# Substitutions in a minibinder against a DUF4242 domain-containing protein

The target is a DUF4242 domain-containing protein from Caldilineaceae.

Target sequence: MLYTTRFRLKESLTPKDMVEVNRLIDTKIIPAANNVEGVRSSACYQSSNGELIMILDVADLATVDRILADKGCQAVFGEFYAHSVRTGGEIFFDRPAWQALYGRTS

Starting binder sequence: SEKEKAVKFLAELLRASLIMLKADEIHNELQIGMPPDEAREQRIEAYMEELKDELREFITEEQLDEIMKAIN

Backbone model:
């Protein structure tokens, strides 16, 4: 399943701030997310409208709870919010997990 | 039964919605520098106990336990 979070960068960022944002993503945020039990992978993408999206491939909903409670993740997102604002998030279920929840009818 | 499958599906969707509500609260606290809400987990647990009591009208204790393992 995917756990996603969207961000917008603050308009007041300087070129020095942009260097720090890229460093935070690559060297702190992605490693911290990957260090949580049940996180299979993480990546950050930029949309055509300039927003960022973090996409985490997670084993289950309990993994999302662990991410939210993780002090390391909280610290690095706290640093990231000096430069950004969260604009949303969403959970995407695997289609096989969807079939298991709705069930087999035959 | 189809009713049992529908209840299980709705419970999983509800859990995902509660987790995303928690995500919104935690990240807002991080954005504005507020201390974590120490009562949040207790509020969620109390709400989940109420939901479990409602679900027991429609599902077995074994089915409820399976759903709660997936949530926790």
């Amino acid at each position: 399943m995917l756990y996603t979070t969207r961000f917008r960068l603050k308009e007041s960022l300087t070129p020095k701030d942009m260097v720090e944002v890229n460093r935070l993503i690559d060297t702190k945020i992605i490693p911290a997310a990957n260090n949580v039990e049940g996180v299979r992978s993480s990546a950050c993408y930029q949309s055509s409208n300039g927003e960022l999206i973090m996409i985490l491939d997670v084993a289950d909903l309990a993994t999302v709870d662990r991410i939210l409670a993780d002090k390391g993740c909280q610290a690095v997102f706290g640093e990231f919010y000096a430069h950004s604002v969260r604009t949303g998030g969403e959970i995407f279920f695997d289609r096989p997990a969807w079939q298991a929840l709705y069930g087999r009818t035959s | 039964s189809e009713k049992e499958k529908a209840v299980k599906f709705l419970a999983e969707l509800l859990r995902a919605s509660l987790i995303m509500l928690k995500a919104d609260e935690i990240h807002n606290e991080l954005q504005i520098g507020m201390p974590p809400d120490e009562a949040r987990e207790q509020r969620i647990e109390a709400y989940m106990e109420e939901l479990k009591d409602e679900l027991r009208e429609f599902i077995t204790e074994e089915q409820l336990d399976e759903i709660m393992k997936a949530i926790n």

All structures and binding effects described here are computed, not measured.

## Glutamate 2 to glutamine, alanine 16 to glutamate, alanine 23 to tyrosine, aspartate 24 to serine

In the binder's first helix, Glu2 has no steady contact, Ala16 lies against target Leu61 and Phe93, Ala23 meets target Leu68, and Asp24 forms a salt bridge with target Arg86. With these substitutions, the complex is predicted to form far less readily. No reliable pose emerges, possibly because charge and bulk replace small side chains facing hydrophobic surface.

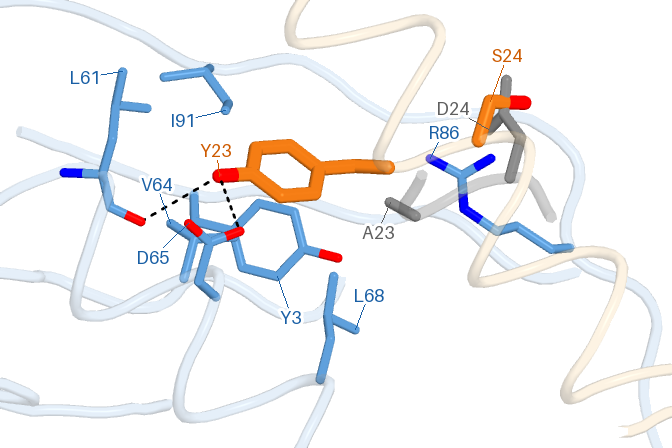
Alanine 23 to tyrosine and aspartate 24 to serine near target Leu68 and Arg86, with old side chains gray, new ones orange and target residues blue. Only one of the repeated predictions is pictured each time, with dashes for its possible hydrogen bonds; the text follows the consensus of the predictions, so the two can differ.

## Isoleucine 32 to serine

Binder Ile32 sits in a loop without steady target contact. This candidate is predicted to bind about as strongly as the starting design, which remains the working design. Serine also stays clear of the target.

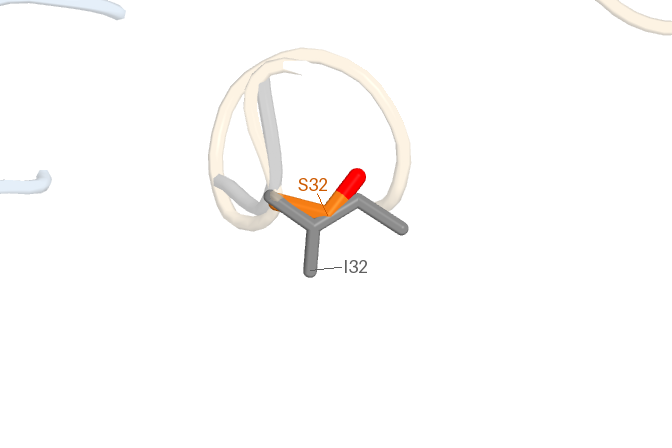
Isoleucine 32 to serine, with no target residue nearby.

## Glutamate 2 to phenylalanine, lysine 5 to methionine, isoleucine 19 to methionine, lysine 22 to arginine

Binder Glu2 is free, Lys5 touches target Tyr102, and Ile19 covers target Leu61, Val64 and Asp65. Binder Lys22 pairs with that aspartate and touches target Leu68. The candidate looks like a much worse binder in the prediction. Phe2 reaches target Leu101, Met5 shifts to target Ala100, and Met19 keeps the same partners. Arg22 loses the salt bridge, a plausible but unisolated cause.

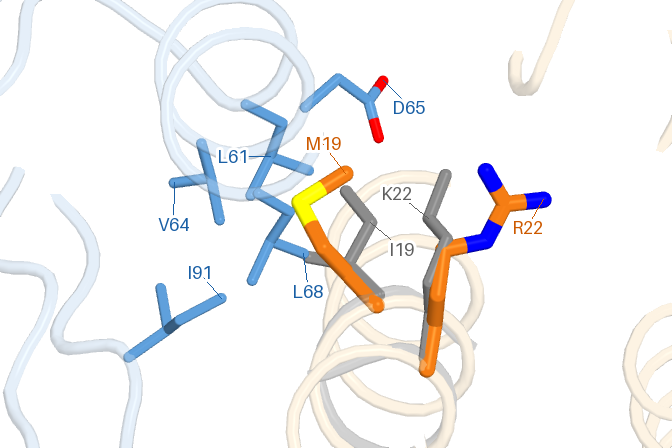
Isoleucine 19 to methionine and lysine 22 to arginine near target Leu61, Asp65 and Leu68.

## Lysine 5 to tryptophan, lysine 22 to leucine, leucine 30 to valine, glutamine 31 to valine

The binder's lysines meet target Tyr102, Asp65 and Leu68, while its Leu30 rests on target Gln74 and Tyr81. Binder Gln31 touches target Tyr81 and hydrogen-bonds to the target's Arg86 backbone. The predicted effect is a large impairment. The pose is uncertain, but leucine and valine cannot supply the original salt bridge or side-chain hydrogen bond.

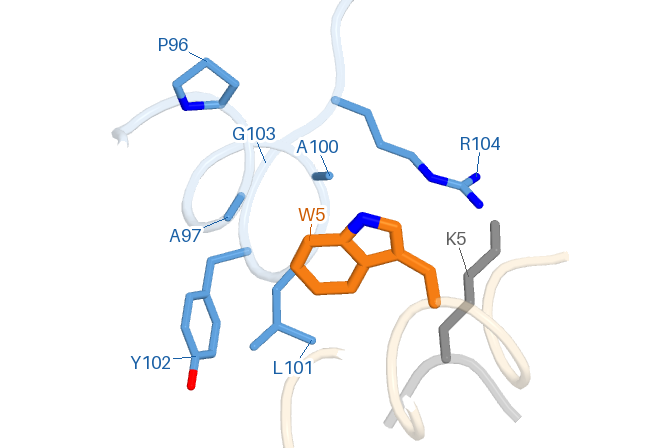
Lysine 5 to tryptophan near target Ala100, Leu101 and Tyr102.

## Lysine 5 to glutamine, glutamate 12 to aspartate, aspartate 24 to serine, leucine 30 to methionine

Binder Lys5 touches target Tyr102, and Glu12 spans target Leu61, Phe93 and Leu101. Asp24 pairs with target Arg86, and Leu30 meets target Gln74 and Tyr81. The candidate shows reduced binding in the model. Gln5 disengages, Asp12 keeps only Phe93, Ser24 merely grazes Arg86, and binder Phe9 leaves target Trp98. These losses probably outweigh Met30's added contact with target Phe77.

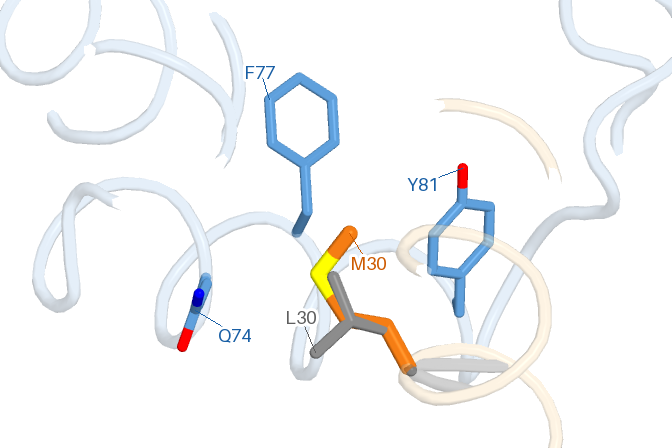
Leucine 30 to methionine near target Gln74, Phe77 and Tyr81.

## Isoleucine 26 to phenylalanine

Binder Ile26, in the first helix, rests against target Leu68. With phenylalanine here, the complex is expected to form far less readily. No dependable pose results, suggesting that the site cannot accommodate a rigid ring despite its hydrophobicity.

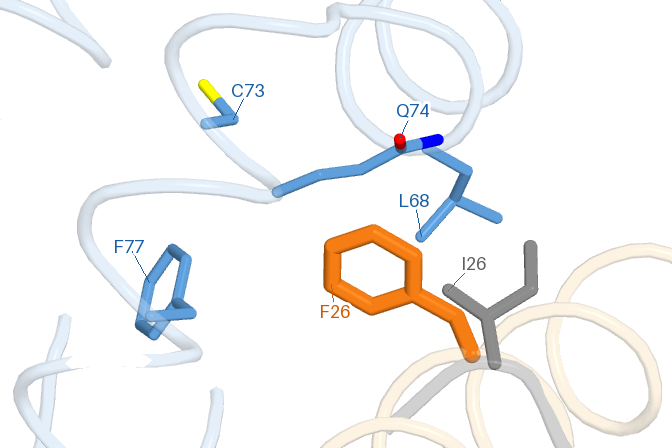
Isoleucine 26 to phenylalanine near target Leu68, Gln74 and Phe77.

## Leucine 55 to alanine

Binder Leu55 lies in the second helix without steady target contact. The candidate is predicted to bind more strongly and becomes the working design. Ala55 makes no contact either, but binder Phe9, Leu10 and Met34 gain target Phe93, Leu101 and Val85, respectively. The smaller side chain may let the helices settle differently against the target.

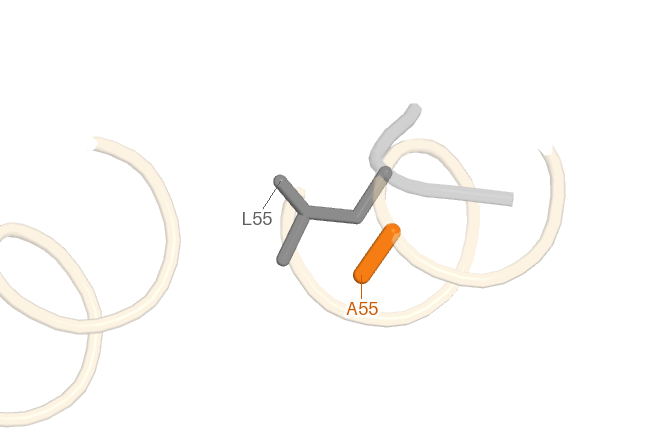
Leucine 55 to alanine, with the old binder overlaid on the new pose and no target residue nearby.

## Arginine 15 to histidine, alanine 16 to glycine

Binder Arg15 touches target Leu61 and pairs with target Asp65, while Ala16 fits against target Leu61, Ile91 and Phe93. The candidate looks like a worse binder than the working design in the prediction. His15 loses the salt bridge, and Gly16 only brushes the hydrophobic patch. Either loss could matter, as could glycine's tendency to loosen helices.

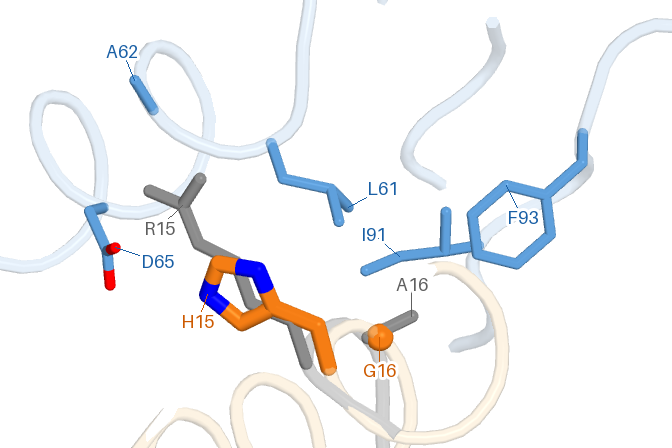
Arginine 15 to histidine and alanine 16 to glycine near target Leu61, Asp65 and Phe93.

## Arginine 15 to tyrosine, methionine 20 to alanine, arginine 40 to glutamine, glutamate 54 to alanine

Binder Arg15 pairs with target Asp65, and Met20 covers target Tyr3, Glu90 and Ile91. In the second helix, Arg40 pairs with target Glu90 and hydrogen-bonds to the target's Gly89 backbone, while Glu54 hydrogen-bonds to target Tyr102. Severe impairment is predicted. No credible pose remains, perhaps because packing and several polar links go together.

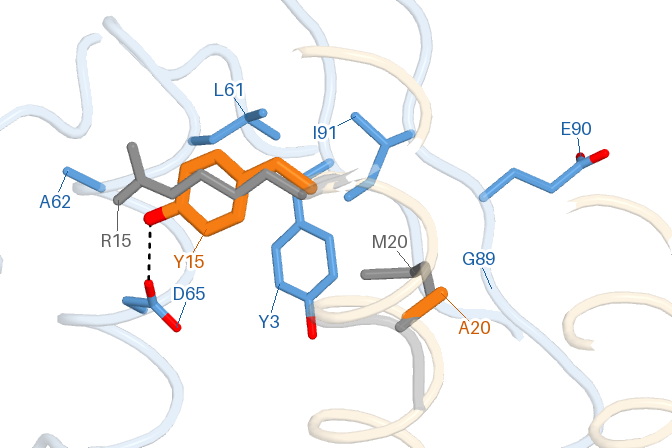
Arginine 15 to tyrosine and methionine 20 to alanine near target Tyr3, Asp65 and Ile91.

## Tyrosine 47 to glutamate

Binder Tyr47, in the second helix, has no steady target contact. Predicted binding is essentially unchanged, and the substitution is not kept. Glu47 makes no contact, and binder Arg40 loses its salt bridge with target Glu90, which therefore seems dispensable.

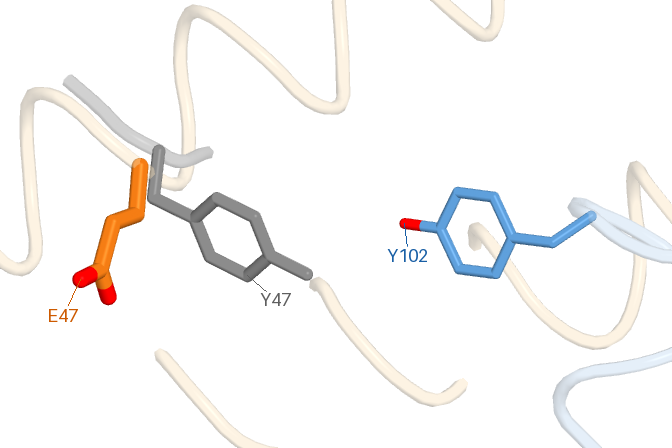
Tyrosine 47 to glutamate near target Tyr102.

## Phenylalanine 58 to leucine

Binder Phe58, further along that helix, also lacks steady contact. With leucine here, the complex is expected to form as readily, and the working design stands. Leu58 likewise stays off the target.

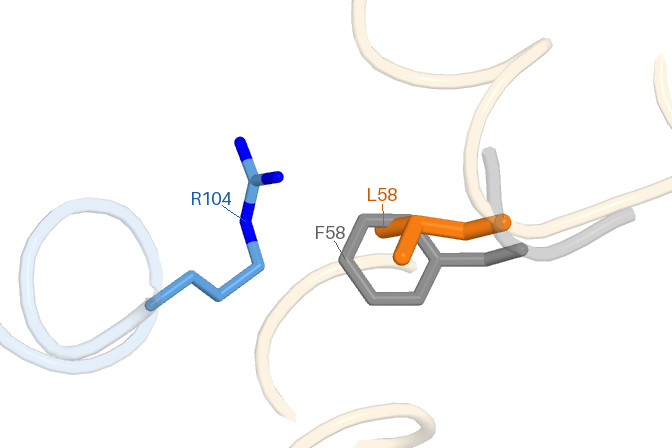
Phenylalanine 58 to leucine near target Arg104.

## Leucine 10 to isoleucine, arginine 15 to histidine, leucine 30 to glutamate, glutamine 31 to threonine

Binder Leu10 touches target Leu101, Arg15 pairs with target Asp65, and Leu30 and Gln31 together cover target Gln74, Tyr81 and Arg86. The candidate is predicted to bind less strongly. Ile10 keeps its contact, and His15 trades the salt bridge for a hydrogen bond. Glu30 retains only Tyr81, Thr31 loses the backbone hydrogen bond, and binder His27 leaves target Phe77, so this end of the helix appears loosened.

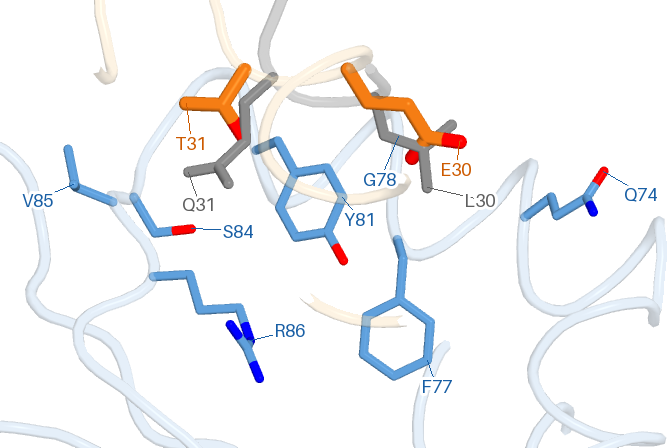
Leucine 30 to glutamate and glutamine 31 to threonine near target Gln74, Tyr81 and Arg86.

## Tyrosine 47 to glutamate, glutamine 63 to glutamate

Neither binder Tyr47 nor Gln63, in the third helix, steadily touches the target. In the prediction the candidate looks neither better nor worse, and it is set aside. Both glutamates remain free, and small contact gains and losses elsewhere seem to cancel.

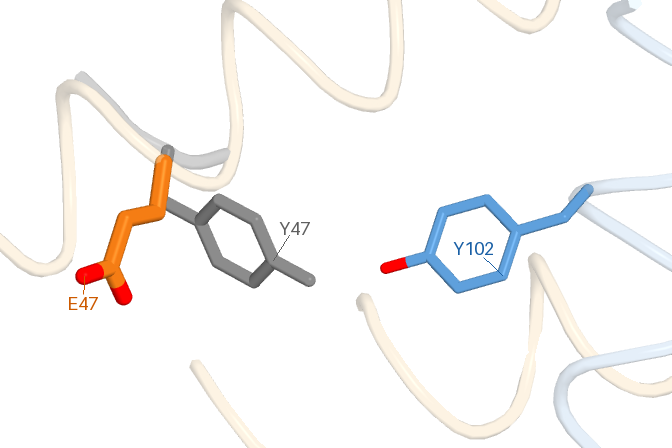
Tyrosine 47 to glutamate near target Tyr102.

## Alanine 6 to tryptophan, phenylalanine 9 to isoleucine, arginine 15 to phenylalanine, histidine 27 to arginine

Binder Ala6 grazes target Leu101, Phe9 nestles among target Phe93, Ala97, Trp98 and Leu101, and Arg15 pairs with target Asp65. His27 contacts target Phe77, Tyr81 and Arg86, hydrogen-bonding to the tyrosine. The expected effect is a large impairment. The pose is unresolved, but lost aromatic packing and repulsion between Arg27 and target Arg86 are possible causes.

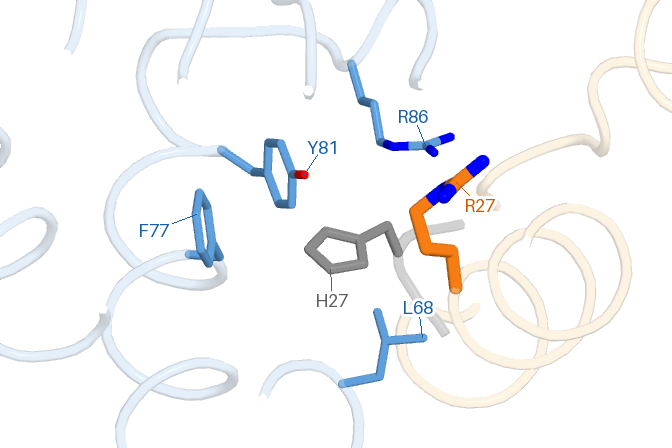
Histidine 27 to arginine, overlaid on the earlier design's pose, near target Phe77, Tyr81 and Arg86.

## Leucine 10 to isoleucine, arginine 15 to asparagine, aspartate 24 to glutamate, arginine 40 to valine

Binder Leu10 touches target Leu101, while Arg15, Asp24 and Arg40 pair with target Asp65, Arg86 and Glu90, respectively. The candidate shows greatly reduced binding in the model. Ile10 and Glu24 preserve their interactions. The likelier causes are Asn15, which loses the salt bridge, and Val40, which loses all contact, including the hydrogen bond to target Gly89.

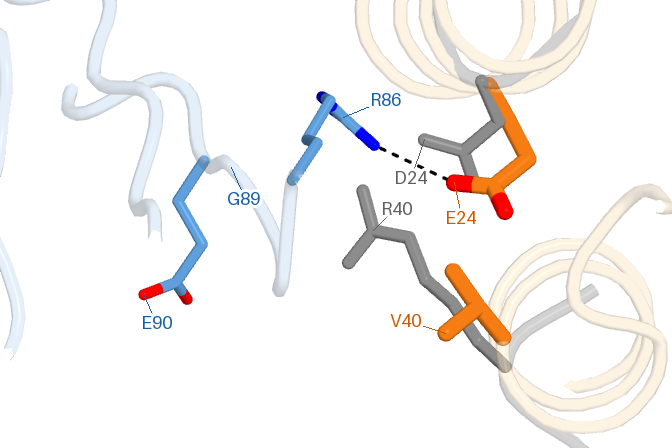
Aspartate 24 to glutamate and arginine 40 to valine near target Arg86, Gly89 and Glu90.

## Isoleucine 32 to serine, alanine 39 to glutamate, tyrosine 47 to glutamate, glutamine 63 to glutamate

None of these binder residues, including Ala39 in the second helix, steadily touches the target. With all four substitutions, the complex is predicted to form more readily, and the candidate becomes the working design. The new residues also stay free. Binder Ala6 gains target Ala100 and Leu13 gains target Trp98, while Leu10 loses target Leu101 and Arg40 loses its salt bridge. These shifts do not clearly explain the result, and Glu39 has not been tested alone.

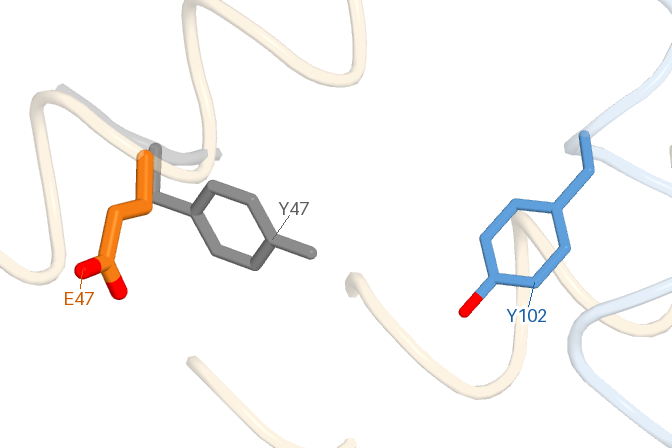
Tyrosine 47 to glutamate near target Tyr102.

## Phenylalanine 9 to tryptophan, arginine 15 to methionine, alanine 23 to phenylalanine, histidine 27 to aspartate

Binder Phe9 occupies the patch around target Trp98, Arg15 pairs with target Asp65, Ala23 meets target Leu68, and His27 hydrogen-bonds to target Tyr81. The candidate is expected to bind far less strongly. The model finds no convincing pose, perhaps reflecting crowding at positions 9 and 23 and lost polar contacts.

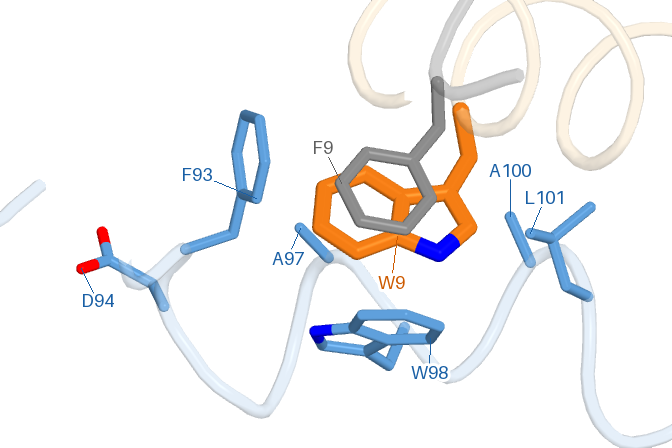
Phenylalanine 9 to tryptophan, overlaid on the earlier design's pose, near target Phe93, Trp98 and Leu101.

## Serine 32 to glycine, phenylalanine 58 to leucine

Binder Ser32 is free, while Phe58 now touches target Arg104. The candidate looks like a better binder in the prediction and becomes the working design. Neither new residue contacts the target. Binder Leu10 regains target Leu101, while Ala6 and Met20 lose target Ala100 and Gly89, respectively. Glycine may ease the loop's turn, but its effect is not isolated.

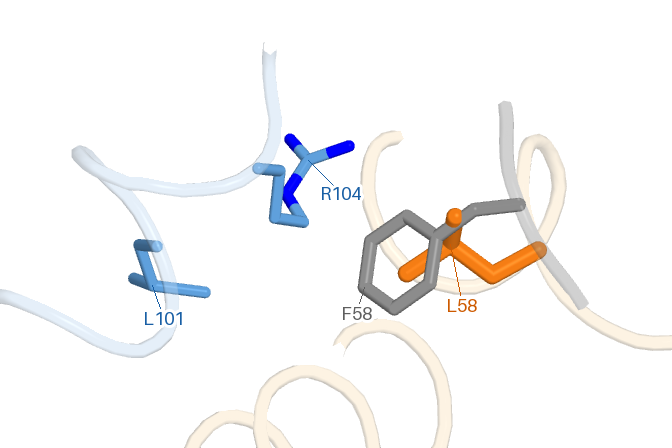
Phenylalanine 58 to leucine near target Leu101 and Arg104.

## Leucine 30 to isoleucine

Binder Leu30 rests on target Gln74 and Tyr81. The substitution is predicted to make little difference and is not kept. Ile30 holds both contacts, presumably because it is similar in size and hydrophobicity.

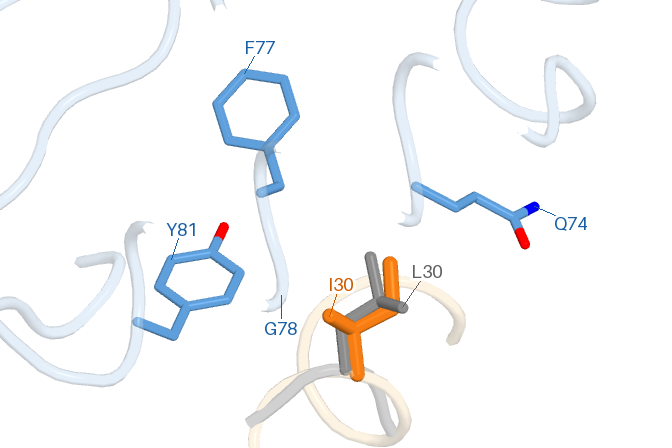
Leucine 30 to isoleucine near target Gln74, Phe77 and Tyr81.

## Final design and target preferences

The best design carries glycine 32, glutamates 39, 47 and 63, alanine 55 and leucine 58. It is predicted to bind far better than the start, with a confidently modelled interface, although none of these residues steadily touches the target.

Final binder sequence: SEKEKAVKFLAELLRASLIMLKADEIHNELQGGMPPDEEREQRIEAEMEELKDEARELITEEELDEIMKAIN

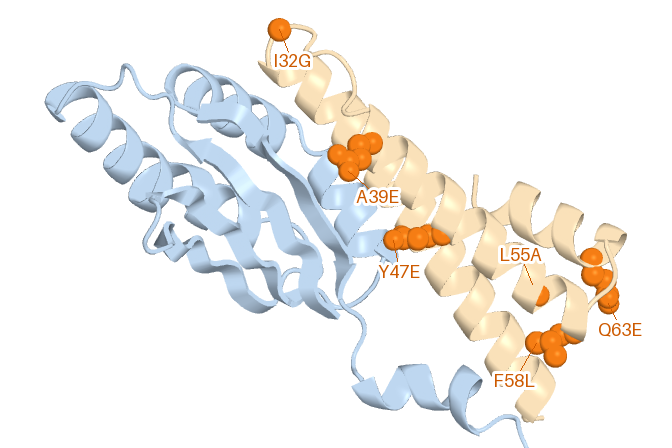
The final complex, with the target pale blue, the binder pale orange and side chains that differ from the start as orange spheres.

The predictions favor preserving the binder's first helix. Its Phe9, Leu10, Leu13, Ala16, Ile19 and Met20 supply hydrophobic cover for target Leu61, Ile91, Phe93, Trp98 and Leu101. A small residue at 23 and an aliphatic one at 26 suit target Leu68, and leucine or isoleucine at 30 suits target Tyr81.

The favored polar contacts are binder Arg15 and Lys22 with target Asp65, an acid at 24 with target Arg86, and hydrogen bonds from binder His27, Gln31 and Arg40 to target Tyr81 and the Arg86 and Gly89 backbones.

The predictions argue against an aromatic ring at 26 and, less certainly because the substitutions come in groups, against enlarging Ala16 or Ala23 or removing the salt bridges to target Asp65 and Arg86. They favor seeking gains in the binder's loop and supporting helices.